# Nanobody swaps against a PhoU domain-containing protein

The target is a PhoU domain-containing protein from Desulfarculaceae.

Target sequence: MGGDFHTNYREENLISRLESSRQSAWTRQLMQLGDCVDELAQKLAMKLVNGNLIETKSQRDVEEQLAGCLGSLLNAEDFDIQYAIANFRNLVPQANRISLYVTAFIIERLIDHRSVVDIYGTDEEIYAVVNTEVTGMIR

Starting nanobody, numbered sequentially along its chain: QVQLVESGGGLVQPRGSLRLSCAASGFTLYSFDSSWYRQAPGKEREMVSTITNFDGSTNYSDSVKGRFTISRDNAKNTVYLHMNSLKPEDTAVYYCNAKRGFKNPWGQGTQVTVSS

All structures and binding outcomes here are computed predictions, not measurements.

## Round 1: S31→T + G101→P

Binder S31 rests on target A67, and the backbone of binder G101 hydrogen-bonds to target N75. Do these swaps make the nanobody stick better than the starting design, the first reference?

Prediction: No, binding worsens, and the reference stays. T31 keeps its contact, while P101 meets target L74 but loses the N75 bond. Binder T28 and F32 gain contacts, but binder D33 also releases N75 and binder R100 loses some packing. Proline, rigid and lacking a backbone NH, may distort CDR3, though neither swap is tested alone.

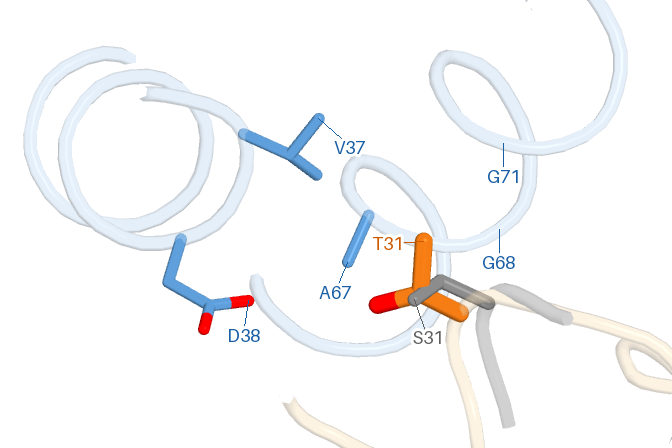
S31→T near target D38, A67 and G68, with the old side chain gray, the new one orange and target residues blue. Each close-up shows one of several predicted models, with close polar atoms joined by dashes; the discussion ignores those that don't recur across predictions.

## Round 2: F54→Y + K99→E

Binder F54 lies against target G68, F105 and R109, and the backbone of binder K99 bonds to target N75. Tighter, looser or the same?

Prediction: Much looser, with no reliable bound arrangement. The added hydroxyl may fit poorly, or the reversed charge may unsettle CDR3.

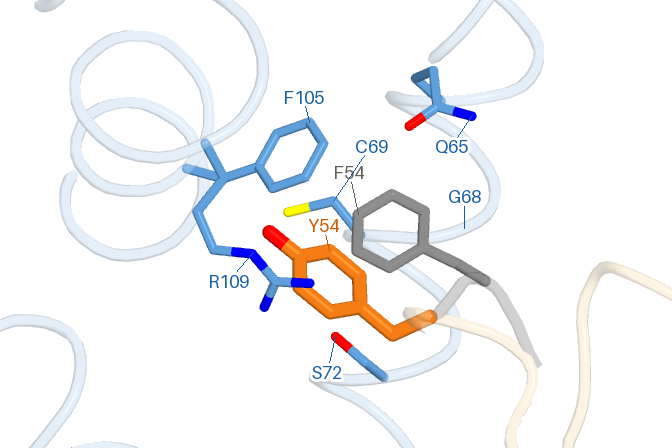
F54→Y, laid onto the reference pose, beside target G68, F105 and R109.

## Round 3: D33→N + R100→N

Binder D33 hydrogen-bonds to target N75. Binder R100 bonds to the backbone of target G34 and lies along target V37, G71 and L74. Claim: this variant binds better. Agree or disagree?

Prediction: Disagree; it binds far worse and cannot be placed with confidence. Asparagine is probably too short to span two target helices as arginine does, although losing D33 may also matter.

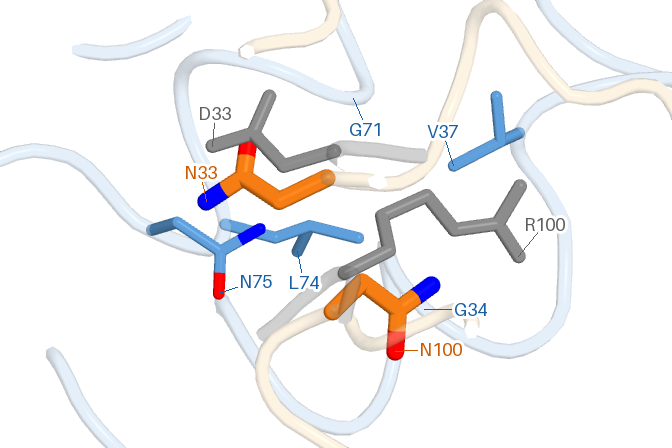
R100→N and D33→N with target G34, V37, G71, L74 and N75.

## Round 4: F54→Y + R100→N

Binder F54 touches target G68, F105 and R109, while binder R100 reaches past target G71 to G34. Is binding diminished in this variant?

Prediction: Yes, sharply, and no dependable complex emerges. Each swap has now fared badly with different partners, which casts suspicion on both without isolating either.

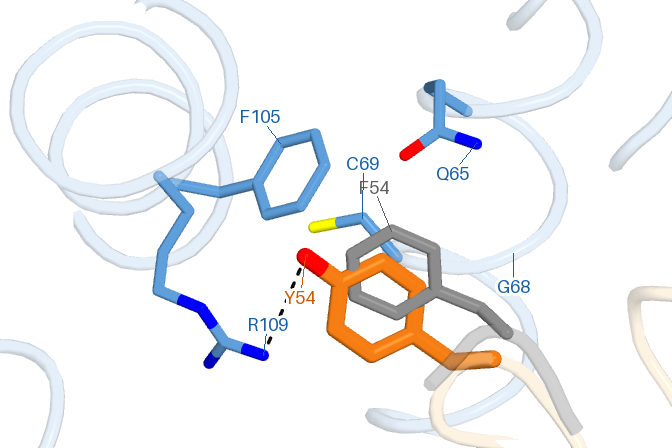
F54→Y among target Q65, G68, F105 and R109.

## Round 5: T28→Y

Binder T28, in CDR1, only grazes target D38. Does tyrosine here help the nanobody hold on?

Prediction: Yes, binding improves, and the Y28 variant becomes the reference. Tyrosine also just brushes D38, so the contacts do not explain the gain.

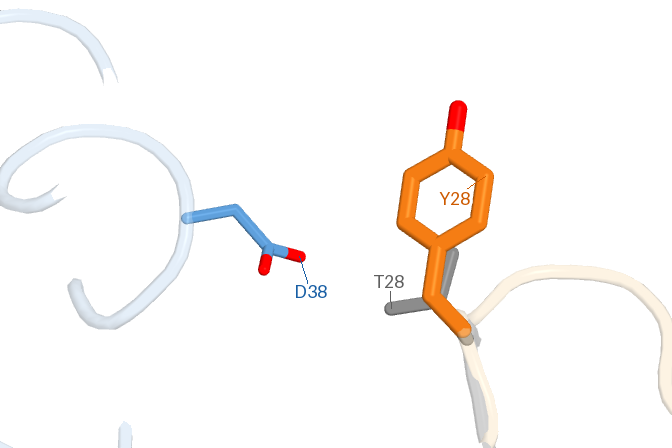
T28→Y beside target D38.

## Round 6: Y30→R + N104→D

Binder Y30, in CDR1, leans on target E64 and A67, while binder N104 has no lasting target contact. What is the verdict: tighter, looser or the same?

Prediction: Far looser, without a trustworthy pose, so both swaps are dropped. Aspartate could disturb CDR3 indirectly, but its effect cannot be separated from the arginine's.

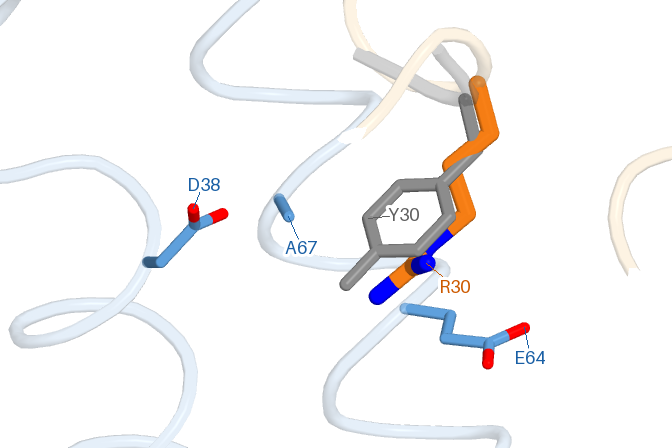
Y30→R, overlaid on the reference pose, near target D38, E64 and A67.

## Round 7: Y30→R + S34→M

Binder Y30 sits against target E64 and A67, and binder S34 makes no steady contact. Would you agree that this variant binds better than the reference?

Prediction: Disagree; it is about equal, and the reference stands. R30 forms salt bridges with target D38, E63 and E64, binder Y28 settles onto D38, and M34 stays off the target. The cost of stripping water from the charges may offset the bridges. Since R30 can be accommodated, N104→D looks the likelier problem in round 6.

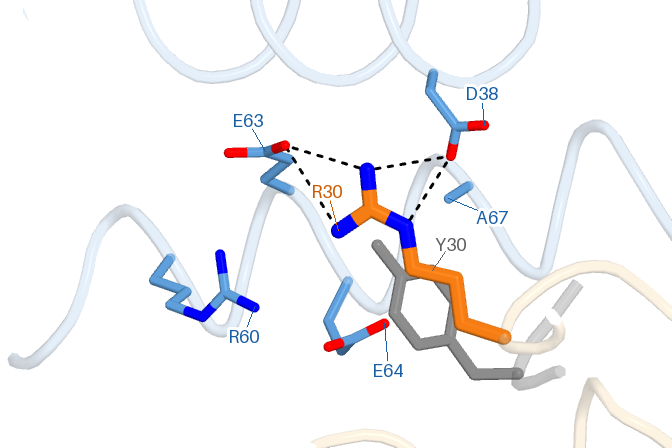
Y30→R with target D38, R60, E63, E64 and A67.

## Round 8: S34→M + N53→V

Binder S34 does not engage the target, while binder N53, in CDR2, hydrogen-bonds to the backbone of target G68. Do these swaps diminish binding?

Prediction: No; it is enhanced, and both join Y28 in the reference. V53 trades the hydrogen bond for packing against target G68 and S72, while M34 has no steady contact. Glycine leaves a flat spot on a helix, which may suit a compact nonpolar side chain, though M34 could contribute indirectly.

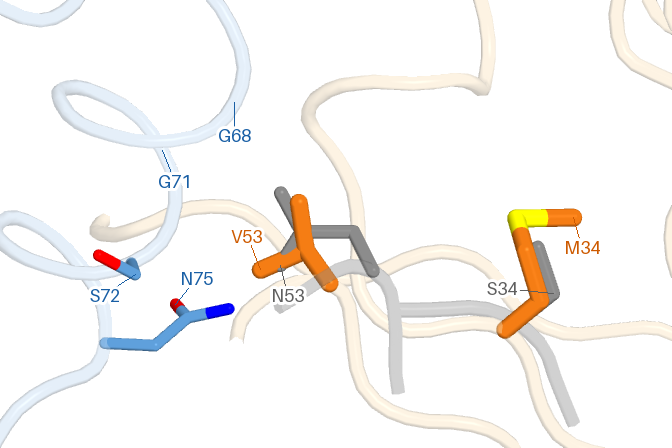
N53→V and S34→M with target G68, G71, S72 and N75.

## Round 9: R100→F + F102→V

In CDR3, binder R100 bonds to target G34 and packs along V37, G71 and L74, while binder F102 covers target T27, L30 and M31. Does this pair make the nanobody stick better?

Prediction: No, binding is far worse, with no clear docking position, and neither swap is kept. Phenylalanine's ring cannot supply arginine's hydrogen bond, and valine offers less nonpolar surface than F102. Either loss could be responsible.

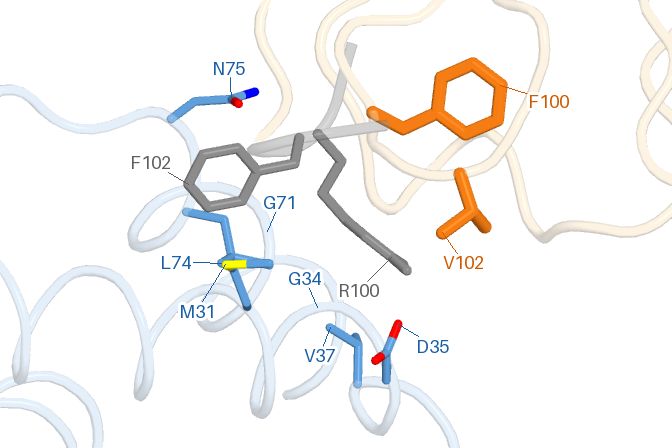
R100→F and F102→V, laid onto the reference pose, near target M31, G34, V37 and L74.

## Round 10: S31→M

Binder S31 nestles against target A67. With methionine there, is binding tighter, looser or the same?

Prediction: Much looser, and the model finds no convincing complex. This swap acts alone, suggesting that there is little room against the helix. The smaller threonine in round 1 at least allowed a defined pose.

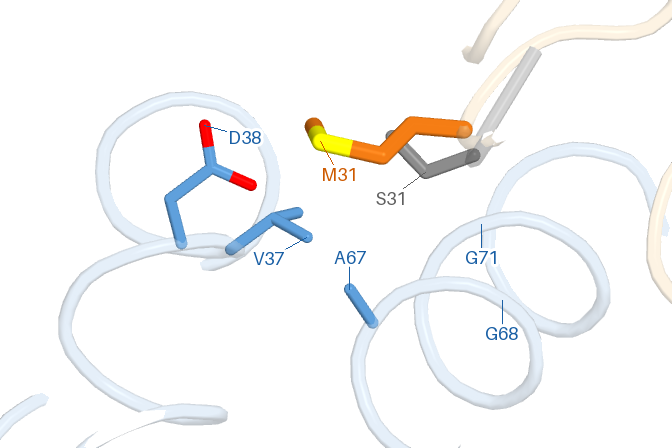
S31→M, overlaid on the reference pose, beside target V37, A67 and G71.

## Round 11: Y28→T + V53→N

Binder Y28 skims target D38 and R60, and binder V53 rests on target G68 and S72. Claim: restoring these starting residues improves binding. Agree or disagree?

Prediction: Disagree; it binds worse, so Y28 and V53 stay. T28 hydrogen-bonds to D38 and N53 to the G68 backbone, but such bonds may merely replace bonds to water. M34 remains in this variant, so it cannot alone account for the reference's advantage.

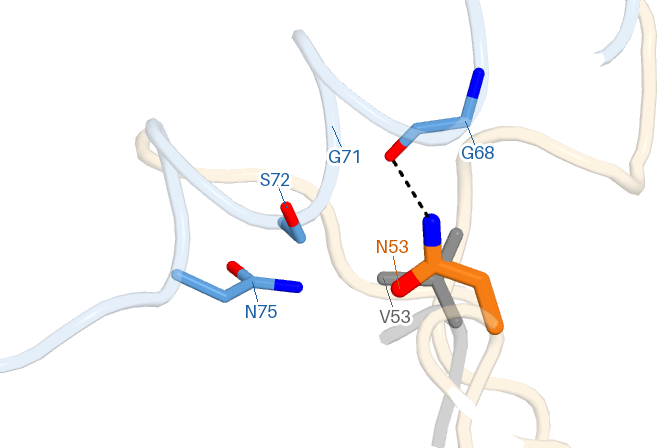
V53→N beside target G68, G71, S72 and N75.

## Round 12: S57→G + R100→W

Binder S57, in CDR2, has no stable target contact, whereas binder R100 engages target G34, V37, G71 and L74. Is binding diminished here?

Prediction: Yes, greatly, and the placement becomes uncertain. Glycine may loosen CDR2, but variants with asparagine, phenylalanine and tryptophan at binder position 100 have all fared very badly. That points to a need for arginine's slender reach and hydrogen-bonding tip, although each had a companion swap.

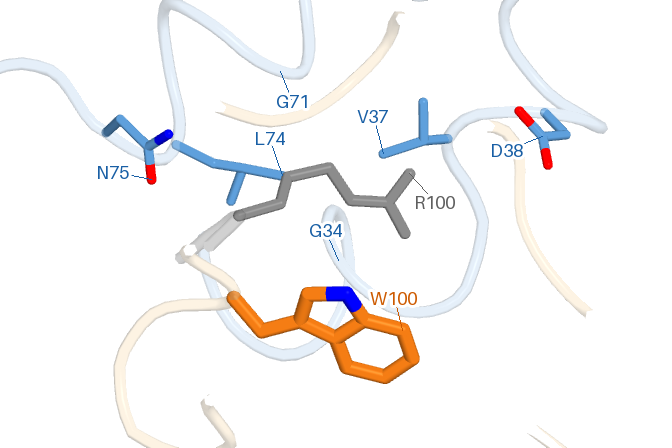
R100→W, laid onto the reference pose, among target G34, V37, G71 and L74.

## Round 13: Y30→R + G101→S

Binder Y30 now hydrogen-bonds to target R60 besides touching E64 and A67, and the backbone of binder G101 bonds to target N75. Do these swaps strengthen the grip?

Prediction: No, they weaken it, and the reference is unchanged. R30 again bridges to target D38, E63 and E64. S101 keeps the N75 bond and adds one to the backbone of target L74. However, binder S31, R100 and K103 lose contacts with target A67, V37 and G34, respectively, so local gains may come at the expense of the overall fit.

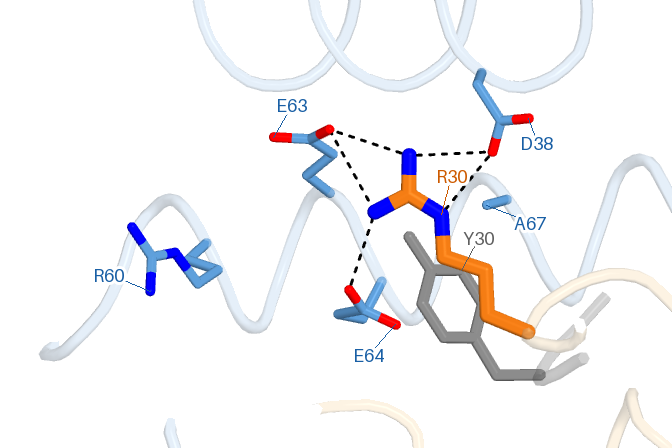
Y30→R near target D38, R60, E63 and E64.

## Round 14: F102→Y

Binder F102 lies over target T27, L30 and M31. Does adding a hydroxyl leave binding tighter, looser or the same?

Prediction: About the same, and F102 is retained. Y102 packs only against M31, suggesting that a ring on this methionine supplies most of what the position contributes.

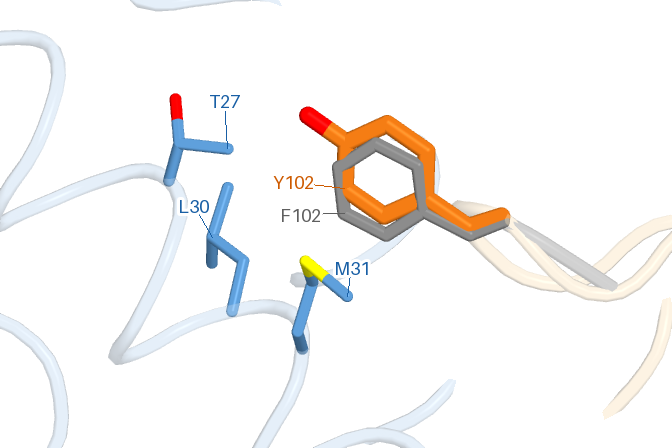
F102→Y with target T27, L30 and M31.

## Round 15: Y30→R + D55→E

Binder Y30 contacts target R60, E64 and A67, while binder D55, in CDR2, scarcely reaches target R109. Claim: this variant outbinds the reference. Agree or disagree?

Prediction: Agree, it binds better and becomes the reference. R30 forms salt bridges with target D38 and E63, and E55 with target R114. Binder F54 picks up target F105 and binder framework residue N74 engages target E64. Binder V53, F102 and K103 lose contacts with target S72, L30 and D35, respectively. Glutamate's extra carbon probably brings R114 within reach. Earlier R30 variants brought no gain, which hints at E55 or the combination, but E55 is never tested alone.

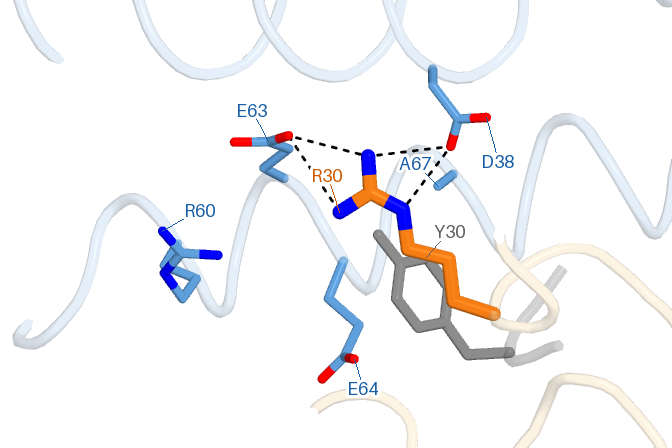
Y30→R among target D38, R60, E63, E64 and A67.

## Round 16: Y28→F + G101→R

Binder Y28 now rests on target D38, and binder G101 holds target N75 through its backbone. Does this variant bind less well?

Prediction: No, binding is about unchanged, and neither swap is adopted. F28 still meets D38, suggesting that the hydroxyl is dispensable. R101 preserves the N75 bond and touches target L30 and L74, while binder S31, N74 and R100 lose some packing. Gains and losses may cancel.

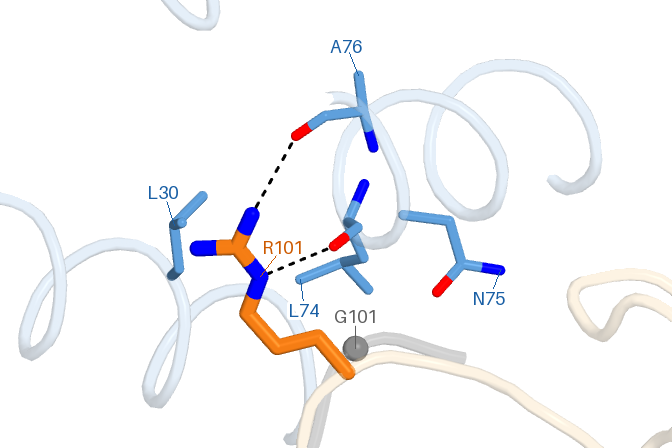
G101→R beside target L30, L74, N75 and A76.

## Round 17: F54→Q + E55→Q

Binder F54 presses against target S72, F105 and R109, and binder E55 pairs with target R114. Do glutamines here make the nanobody stick better?

Prediction: No, binding is far worse, with no credible pose, and the reference holds. The aromatic ring and the negative charge disappear together, probably removing much of CDR2's grip, though their shares are unknown.

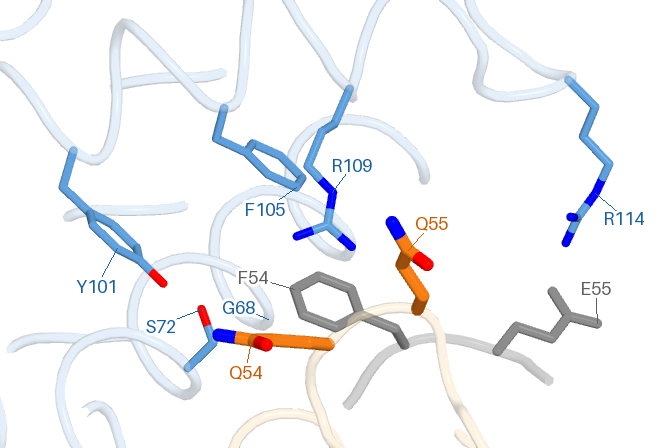
F54→Q and E55→Q, overlaid on the reference pose, near target S72, F105, R109 and R114.

## What does this target want from a binder?

The best design comes from round 15. It carries T28→Y + Y30→R + S34→M + N53→V + D55→E and is predicted to bind far better than the start, with a confidently modeled interface.

Final sequence: QVQLVESGGGLVQPRGSLRLSCAASGFYLRSFDMSWYRQAPGKEREMVSTITVFEGSTNYSDSVKGRFTISRDNAKNTVYLHMNSLKPEDTAVYYCNAKRGFKNPWGQGTQVTVSS

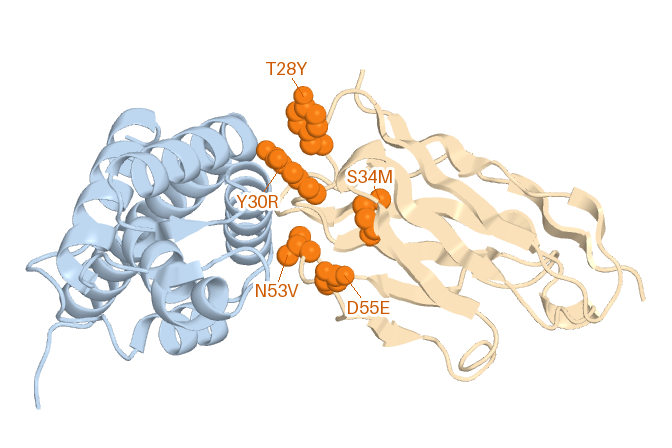
The whole final complex, with the target pale blue, the binder pale orange and side chains that differ from the start as orange spheres.

In the binder's CDR3, the predictions favor arginine at 100, spanning the target helices that carry G34 and G71, and an aromatic ring at 102 over target M31. They also favor keeping the hydrogen bonds to target N75 from binder D33 and the backbone of binder K99 and G101.

In CDR2, they favor compact, nonpolar V53 over target G68, F54 against target F105 and R109, and E55 reaching target R114. In CDR1, they favor an aromatic residue at 28 near target D38 and a small one at 31 against target A67. Binder R30 complements the target's acidic D38 and E63, but accompanies a predicted gain only alongside binder E55. Binder M34 has no demonstrated benefit of its own.

The predictions argue against a long side chain at binder position 31 and, from paired swaps only, against replacing binder R100 or F54, putting proline or serine at 101, or adding acidic residues at 99 or 104. They favor preserving the existing fit over simply adding hydrogen bonds or salt bridges.